Mutations in an antibody Fv against a Rhodanobacter HU protein

The target was an HU family DNA-binding protein from an unclassified Rhodanobacter.

Target sequence: MDKQELIKAVQKVTGYNHEDVRRIASCVFDVVAEALAAGDAVTIRNFGQFTVREVSGRTTKDIGTGRLRWNTDSIVPVFRPSKPFKLLVREGWGTVKGRAGA

Starting Fv, numbered sequentially along each chain: VH: EVQLQQSGTVLARPGASVKMSCKASGYTFTDYNIHWVKQRPGQGLEWIGTIDISTGTASYNQKFKGKAKLTAVTSASTAYMEVSSLTNEDSAVYYCTRDDDDKGFAFAYWGQGTSVTVSS VL: DVLMTQTPLSLPVSLGDQASISCRSSQSLLSYKGIVFFEWYLQKPGQSPKLLIYKASNLASGVPDRFSGSGSGTDFTLKISRVEAEDLGVYYCFQSSKGRTFGGGTKLEIK

This is the structural model for those sequences.
């Protein structure tokens, strides 16, 4: 499922105008990105938290060239799913794997 | 590669109508909207309207309501604009353009334009 | 309706000069930080318009980094750090926060 399919699914469930749904859905992701870039976190109860993790600078080897590179400190966006969300996904996979036929 | 191919130059008389086309390729036609833009000779750009391809619903700049009609045929990946009751003020190049939600709904792709000349 | 006023109407420059183009909206555009429905387009002679900058400050694919955009609210600016011959044409601002409105255009002329 890509972004366009996600937008269409939201439109189908809500019945709102497609252009409005496109703007709203795209802006949710944009706002999350802007908040993380500003050092804020985004917490959605019973779903998870969007946040950043600092990765300290280190020396790495460039696979393409074999040369050593110094990588400065970097900020990595992460998503930390909540316990209810993890259980929802796990339960759904029971059906996908056909647990009755296991 | 995304492409919008517009129909050819039109010479028309006052009071007639013209229907021009915009054939899309290189993407899923129903995923994005098509917009139409007018440019009179030596003049600036003016947004005419938008057609939501997935629903077939059009919205218009108030200036062009009743003047322009936007439609699409999804099986042909083609959007259309009909301009009616032509006057000299309708002589322009008309562009179709596709937005991109990953670029803030900017008009990221443009057709080559259709020139319409209305002469007495 | 939101009016978009560009200044100057014509901007003659020498190659290598810095250029600056202003666009002012009659109403403050809706925004959140760097998210605003505001773009710059360049139309070169005989060509269709092309997207230069979206969300006020983001360069479109293939646009050289000598171009930069800034602004918020009612005031937006496009800058070219070193004008090249290929930059010749008419620059249009555009907003889609409240309706959809192009600016009147600014013609960049190289002397």
């Amino acid at each position: 499922m890509d972004k366009q399919e996600l937008i269409k699914a939201v439109q189908k469930v809500t019945g709102y105008n497609h252009e409005d749904v496109r703007r709203i859905a795209s802006c949710v992701f944009d706002v999350v990105a802007e908040a993380l870039a500003a050092g804020d976190a985004v917490t959605i109860r019973n779903f998870g938290q969007f946040t950043v993790r600092e990765v300290s600078g280190r020396t790495t080897k460039d696979i393409g060239t074999g040369r050593l590179r110094w990588n400065t400190d970097s900020i990595v966006p992460v998503f930390r799913p909540s316990k209810p969300f993890k259980l929802l996904v796990r339960e759904g996979w029971g059906t996908v794997k056909g647990r009755a036929g296991a | 590669e995304v492409q919008l191919q517009q129909s050819g130059t039109v010479l028309a008389r006052p009071g007639a109508s013209v229907k021009m086309s915009c054939k899309a390729s290189g993407y899923t036609f129903t995923d994005y909207n098509i917009h139409w833009v007018k440019q009179r000779p030596g003049q600036g750009l003016e947004w005419i309207g938008t057609i939501d391809i997935s629903t077939g619903t059009a919205s218009y700049n108030q200036k062009f309501k009743g003047k322009a009609k936007l439609t699409a045929v999804t099986s042909a990946s083609t959007a259309y604009m009909e301009v009616s009751s032509l006057t000299n003020e309708d002589s322009a190049v008309y562009y179709c353009t596709r937005d991109d939600d990953d670029k803030g709904f900017a008009f990221a792709y443009w057709g080559q334009g259709t020139s319409v000349t209305v002469s007495s | 309706d939101v009016l978009m006023t560009q200044t100057p109407l014509s901007l003659p420059v020498s190659l290598g000069d810095q250029a600056s183009i202003s666009c002012r909206s009659s109403q403050s555009l809706l925004s959140y930080k760097g998210i605003v429905f505001f773009e710059w387009y360049l139309q070169k002679p005989g060509q269709s318009p092309k997207l230069l900058i979206y969300k006020a400050s983001n360069l479109a694919s293939g646009v050289p980094d000598r171009f930069s955009g800034s602004g918020s609210g009612t005031d937006f600016t496009l800058k070219i750090s070193r004008v090249e011959a290929e930059d010749l044409g008419v620059y249009y601002c555009f907003q889609s926060s409240k309706g959809r409105t192009f600016g009147g255009g600014t013609k960049l002329e190289i002397k």

All structures and outcomes here were computational predictions, and none was confirmed by experiment.

1. VH T30D replaced a CDR-H1 threonine that hydrogen-bonded to target Lys8. Predicted affinity rose over the starting design, and the mutant became the parent. Asp30 formed a salt bridge with the same lysine, so the added charge attraction probably outweighed the loss of two links elsewhere, from VH Ser54 to target His18 and from VH Asp101 to target Arg22.

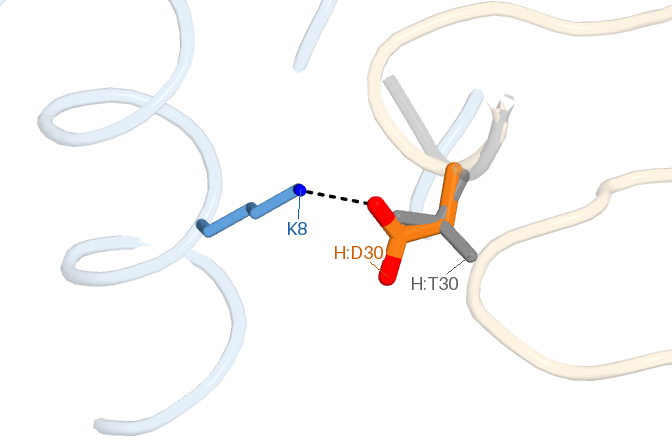
VH T30D beside target Lys8, with the old side chain in gray, the new one in orange and the target in blue. In every panel, a dashed line is a polar contact in that particular model; the text goes by what most predictions agree on, which may be fewer bonds.

2. VH S54V and VH D99S changed a CDR-H2 serine resting against target His18 and a CDR-H3 aspartate that paired with target Arg22 near Glu19. The mutant ranked far worse than the parent and was dropped. No reliable binding mode emerged. Losing the salt bridge was a plausible cause, although neither mutation was tested alone.

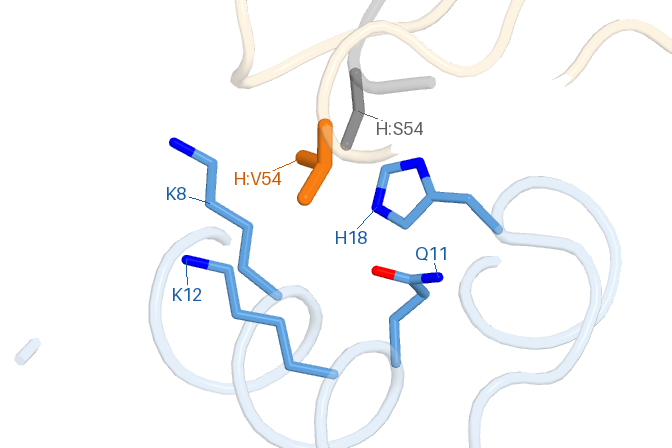
VH S54V with target Lys8, Gln11, Lys12 and His18.

3. VH N33E altered a CDR-H1 asparagine that hydrogen-bonded to target Glu19. The mutation was computed to be favorable and was kept. Glu33 formed a salt bridge with target Arg22, hydrogen-bonded to His18 and lay against Glu19. VH Asp101 also recovered its bridge to target Arg22. These gains apparently offset the like charge of Glu19 and the loss of VH Asp52's contacts with target His18 and Glu19.

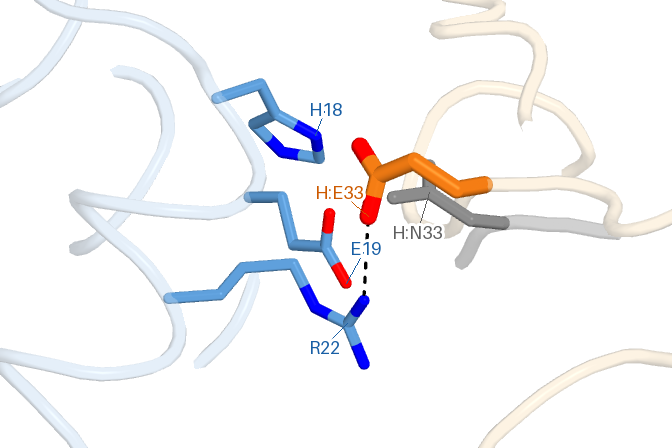
VH N33E with target His18, Glu19 and Arg22.

4. VL S96M replaced a CDR-L3 serine that held target Arg23 through both backbone and side-chain hydrogen bonds. Predicted affinity fell sharply, so the parent stayed. The mutant could not be placed on the target with confidence. Methionine lacks the hydroxyl and may have been too long for the space beside the arginine.

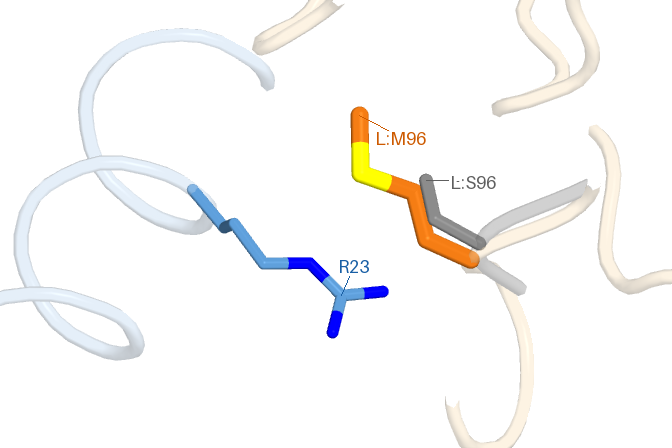
VL S96M beside target Arg23.

5. VH D101M was combined with VL F37T. In CDR-H3, Asp101 had bridged target Lys3 and Arg22 and hydrogen-bonded to Gln4 and, through its own backbone, Ser26. In CDR-L1, Phe37 had lain against target Arg23 and Cys27. The pair was computed to be strongly unfavorable and was discarded. Its complex was too uncertain to interpret, and the lost charge, the lost aromatic packing or both could have been responsible.

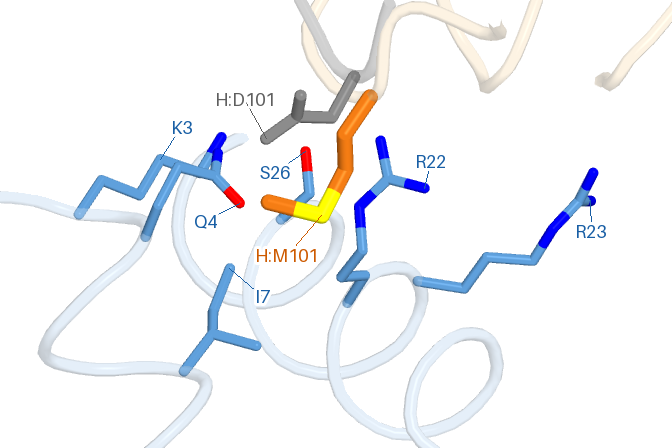
VH D101M overlaid on the parent's pose, with target Lys3, Gln4, Arg22 and Ser26.

6. VL S96D put a carboxylate in place of the serine that hydrogen-bonded to target Arg23. This mutant ranked far below the parent and was not kept. Although an acid beside an arginine suggests a salt bridge, no dependable pose was found, and so no contacts explained the result. Hydrogen-bond geometry may have mattered more here than opposite charge.

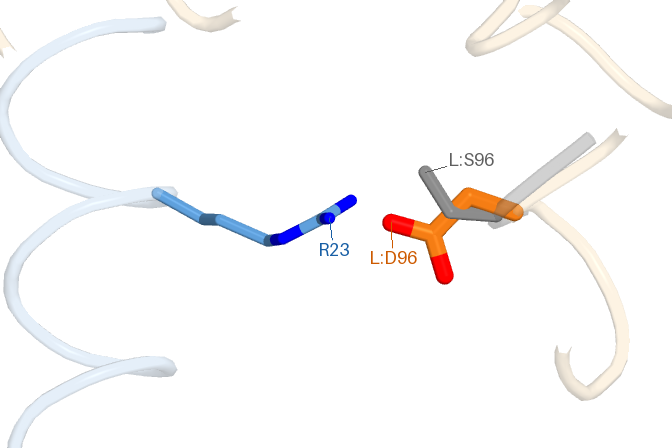
VL S96D overlaid on the parent's pose, beside target Arg23.

7. VH S54Y and VL I35L changed a serine that by then only grazed target Gln11 and His18, and a CDR-L1 isoleucine touching target Asp30, Val31 and Glu34. The mutant ranked better and became the parent. VH Tyr54 packed across target Lys8, Gln11 and His18. Nearby, VH Asp52 regained contact with target His18 and the Glu19 backbone, and VH Thr55 met target Asn17. VL Leu35 touched only target Asp30, which lost its salt bridge to VL Lys55. Fuller CDR-H2 packing offered one explanation, but the two contributions were not separated.

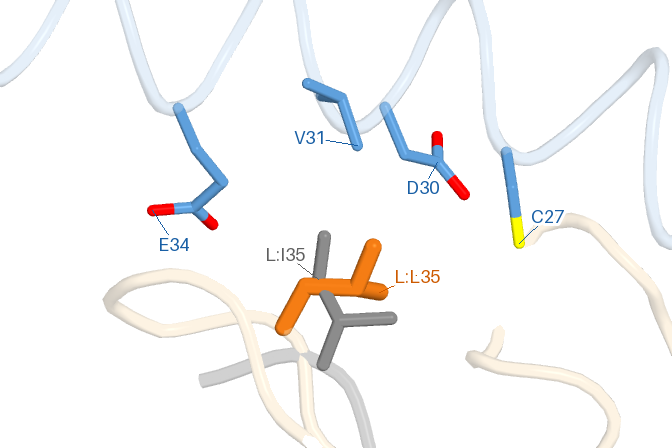
VL I35L with target Cys27, Asp30, Val31 and Glu34.

8. VL L35W enlarged the leucine that rested on target Asp30. Predicted affinity fell, and leucine was retained. Trp35 reached target Cys27 as well as Asp30, but VL Lys33 and Gly34 lost their contacts with target Glu34, and VH Thr55 left target Asn17. The bulky ring probably displaced its own loop.

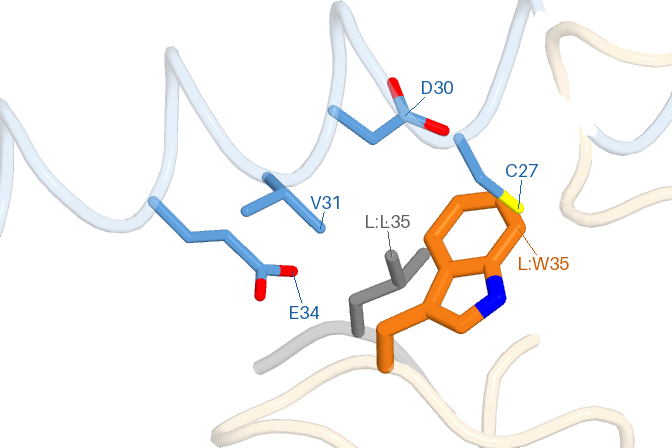
VL L35W with target Cys27, Asp30, Val31 and Glu34.

9. VH D31Y and VL K33Y replaced two charged residues. VH Asp31 had touched target Gln4 and formed a salt bridge with Lys8, while VL Lys33 had lain against target Glu34 and Ala38. The combination was computed to be unfavorable and was set aside. VH Tyr31 covered target Gln4, Glu5 and Lys8, and VL Tyr33 added contact with target Ala35 and a hydrogen bond to Asp40. The broader contact may not have repaid the missing salt bridge, though either mutation could have carried the cost.

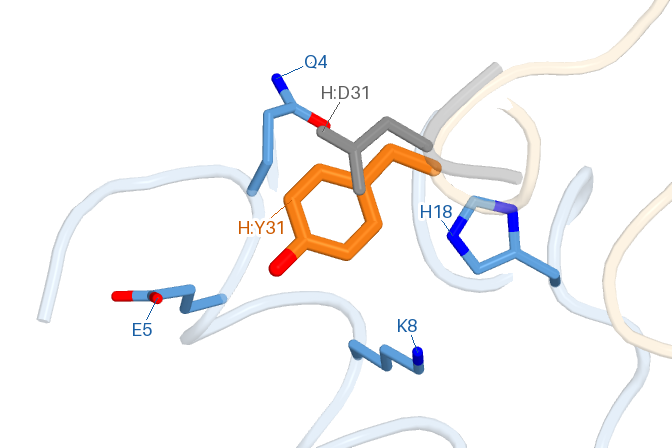
VH D31Y with target Gln4, Glu5, Lys8 and His18.

10. VH D31Y was next paired with VL S96N, changing the aspartate at target Gln4 and Lys8 and the serine at target Arg23. The mutant ranked worse, leaving the parent in place. VL Asn96 preserved both hydrogen bonds, although VL Phe37 no longer packed against the arginine. VH Tyr31 again traded the salt bridge for packing on target Gln4, Glu5 and Lys8. That trade, shared with mutant 9, was a likely cause but was never isolated.

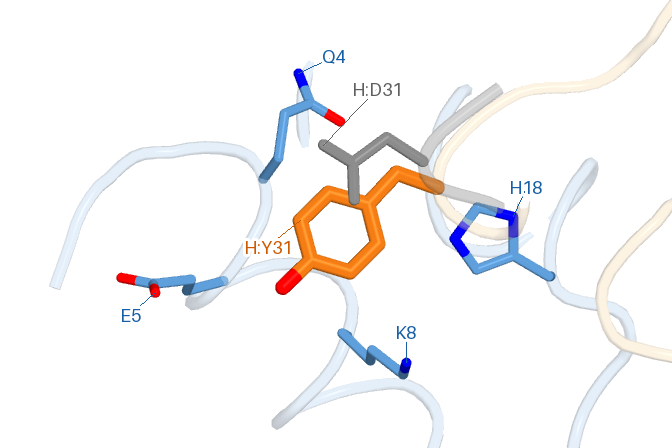
VH D31Y in mutant 10, with target Gln4, Glu5, Lys8 and His18.

11. VH D101W and VH F105I both altered CDR-H3, where the aspartate had engaged target Lys3, Gln4 and Arg22 and the phenylalanine had covered target Arg22, Arg23 and Ser26. Predicted affinity fell steeply, and neither mutation was kept. The prediction settled on no trustworthy complex. Removing an acid and reshaping the packing together probably spoiled the fit to this basic patch.

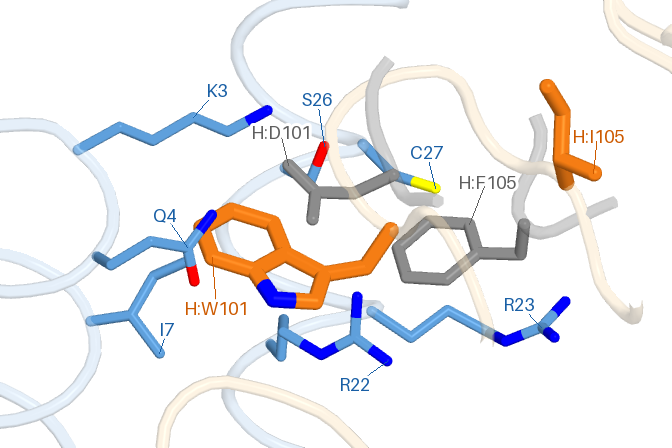
VH D101W and F105I overlaid on the parent's pose, with target Lys3, Gln4, Arg22, Arg23 and Ser26.

12. VH D52N neutralized a CDR-H2 aspartate that touched target His18 and hydrogen-bonded to the backbone of His18 and Glu19. The mutation was computed to be unfavorable and was dropped. Asn52 still touched and hydrogen-bonded to the histidine, but the backbone bonds were gone, as was the bond from VH Glu33 to target His18. A carboxylate, with two acceptor oxygens, probably suited those backbone NH groups better than an amide did.

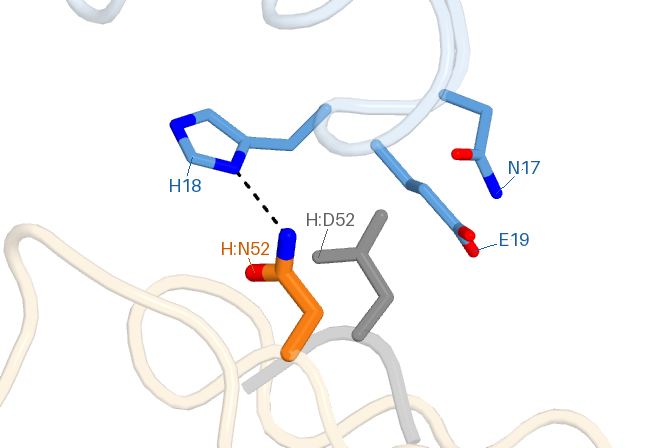
VH D52N with target Asn17, His18 and Glu19.

13. VH Y54L exchanged the tyrosine lying across target Lys8, Gln11 and His18 for leucine. Predicted affinity was essentially unchanged, and the parent kept tyrosine. Leu54 reached the same three residues, suggesting that this site did not need an aromatic ring or a hydroxyl.

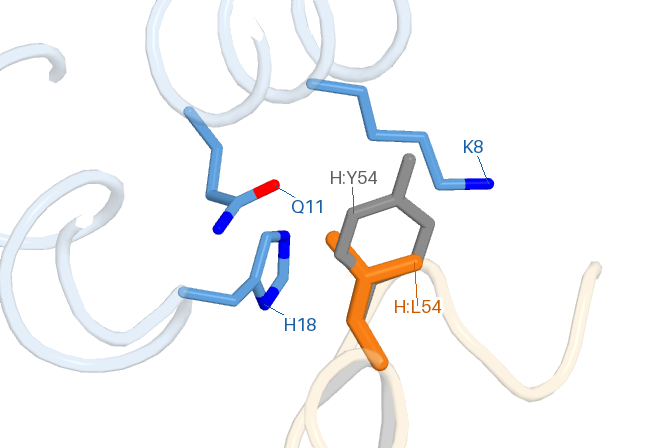
VH Y54L with target Lys8, Gln11 and His18.

14. VH D101F and VL S96G removed the acid that engaged target Lys3, Gln4 and Arg22 and the hydroxyl that bonded to target Arg23. The mutant ranked far worse and was discarded. As with the other hydrophobic replacements of VH Asp101, its placement was uncertain. The pattern suggested a need for the acid, although each replacement had come with a second mutation.

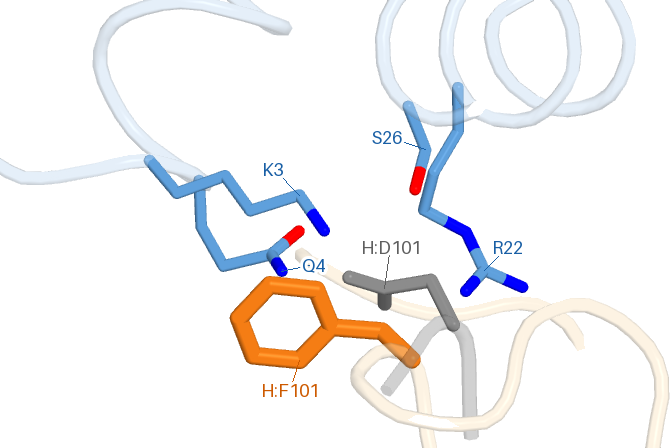
VH D101F overlaid on the parent's pose, with target Lys3, Gln4, Arg22 and Ser26.

15. VL F37E substituted an acid for the ring packed against target Arg23 and Cys27. It was computed to be highly unfavorable and was not kept. Glu37 did form a salt bridge with the arginine, but the ring's packing disappeared, along with backbone hydrogen bonds from VL Ser96 to target Arg23 and from VL Gly34 to target Glu34. Nonpolar cover seemed more valuable here than an ion pair.

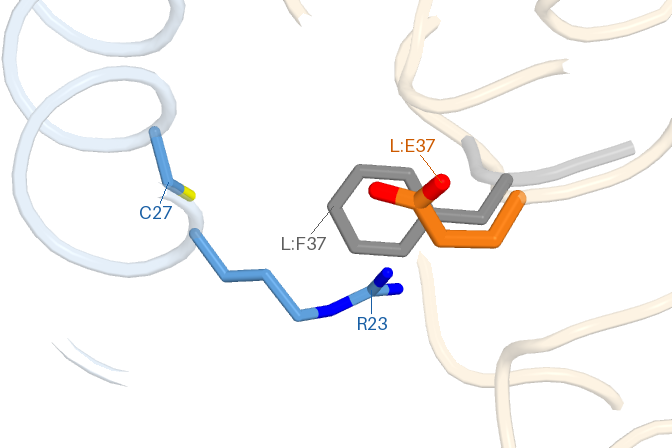
VL F37E with target Arg23 and Cys27.

The best design overall was mutant 7, which carried VH T30D, N33E and S54Y together with VL I35L. It ranked far better than the starting Fv, and its interface was predicted with moderate confidence.

Final sequence: VH: EVQLQQSGTVLARPGASVKMSCKASGYTFDDYEIHWVKQRPGQGLEWIGTIDIYTGTASYNQKFKGKAKLTAVTSASTAYMEVSSLTNEDSAVYYCTRDDDDKGFAFAYWGQGTSVTVSS VL: DVLMTQTPLSLPVSLGDQASISCRSSQSLLSYKGLVFFEWYLQKPGQSPKLLIYKASNLASGVPDRFSGSGSGTDFTLKISRVEAEDLGVYYCFQSSKGRTFGGGTKLEIK

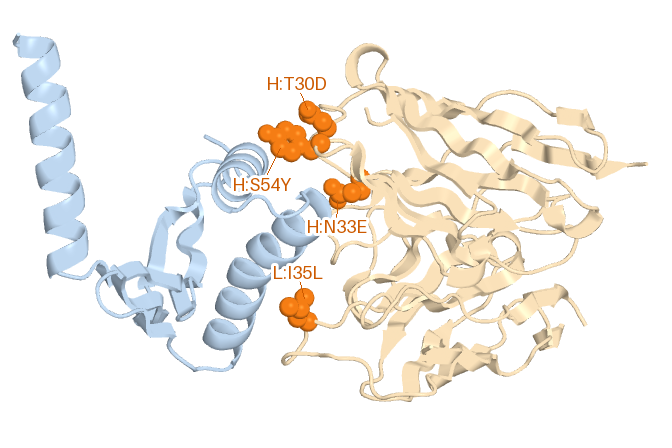
The final complex, with the target in pale blue, the Fv in pale orange and the mutated side chains as orange spheres.

Against this target, the predictions favored acidic VH side chains facing basic ones: Asp30 and Asp31 at target Lys8, Glu33, Asp99 and Asp101 at target Arg22, and Asp101 and Asp102 at target Lys3. They also favored aspartate at VH 52 for the target backbone at His18 and Glu19, and a sizeable packing residue, tyrosine or leucine, at VH 54. Target Arg23 was best served by the rings of VL Phe37 and VH Phe105 and the small, neutral VL Ser96. The predictions argued against acids at VL 37 or 96, methionine at VL 96, tryptophan in place of leucine at VL 35, and giving up the VH acids for more packing.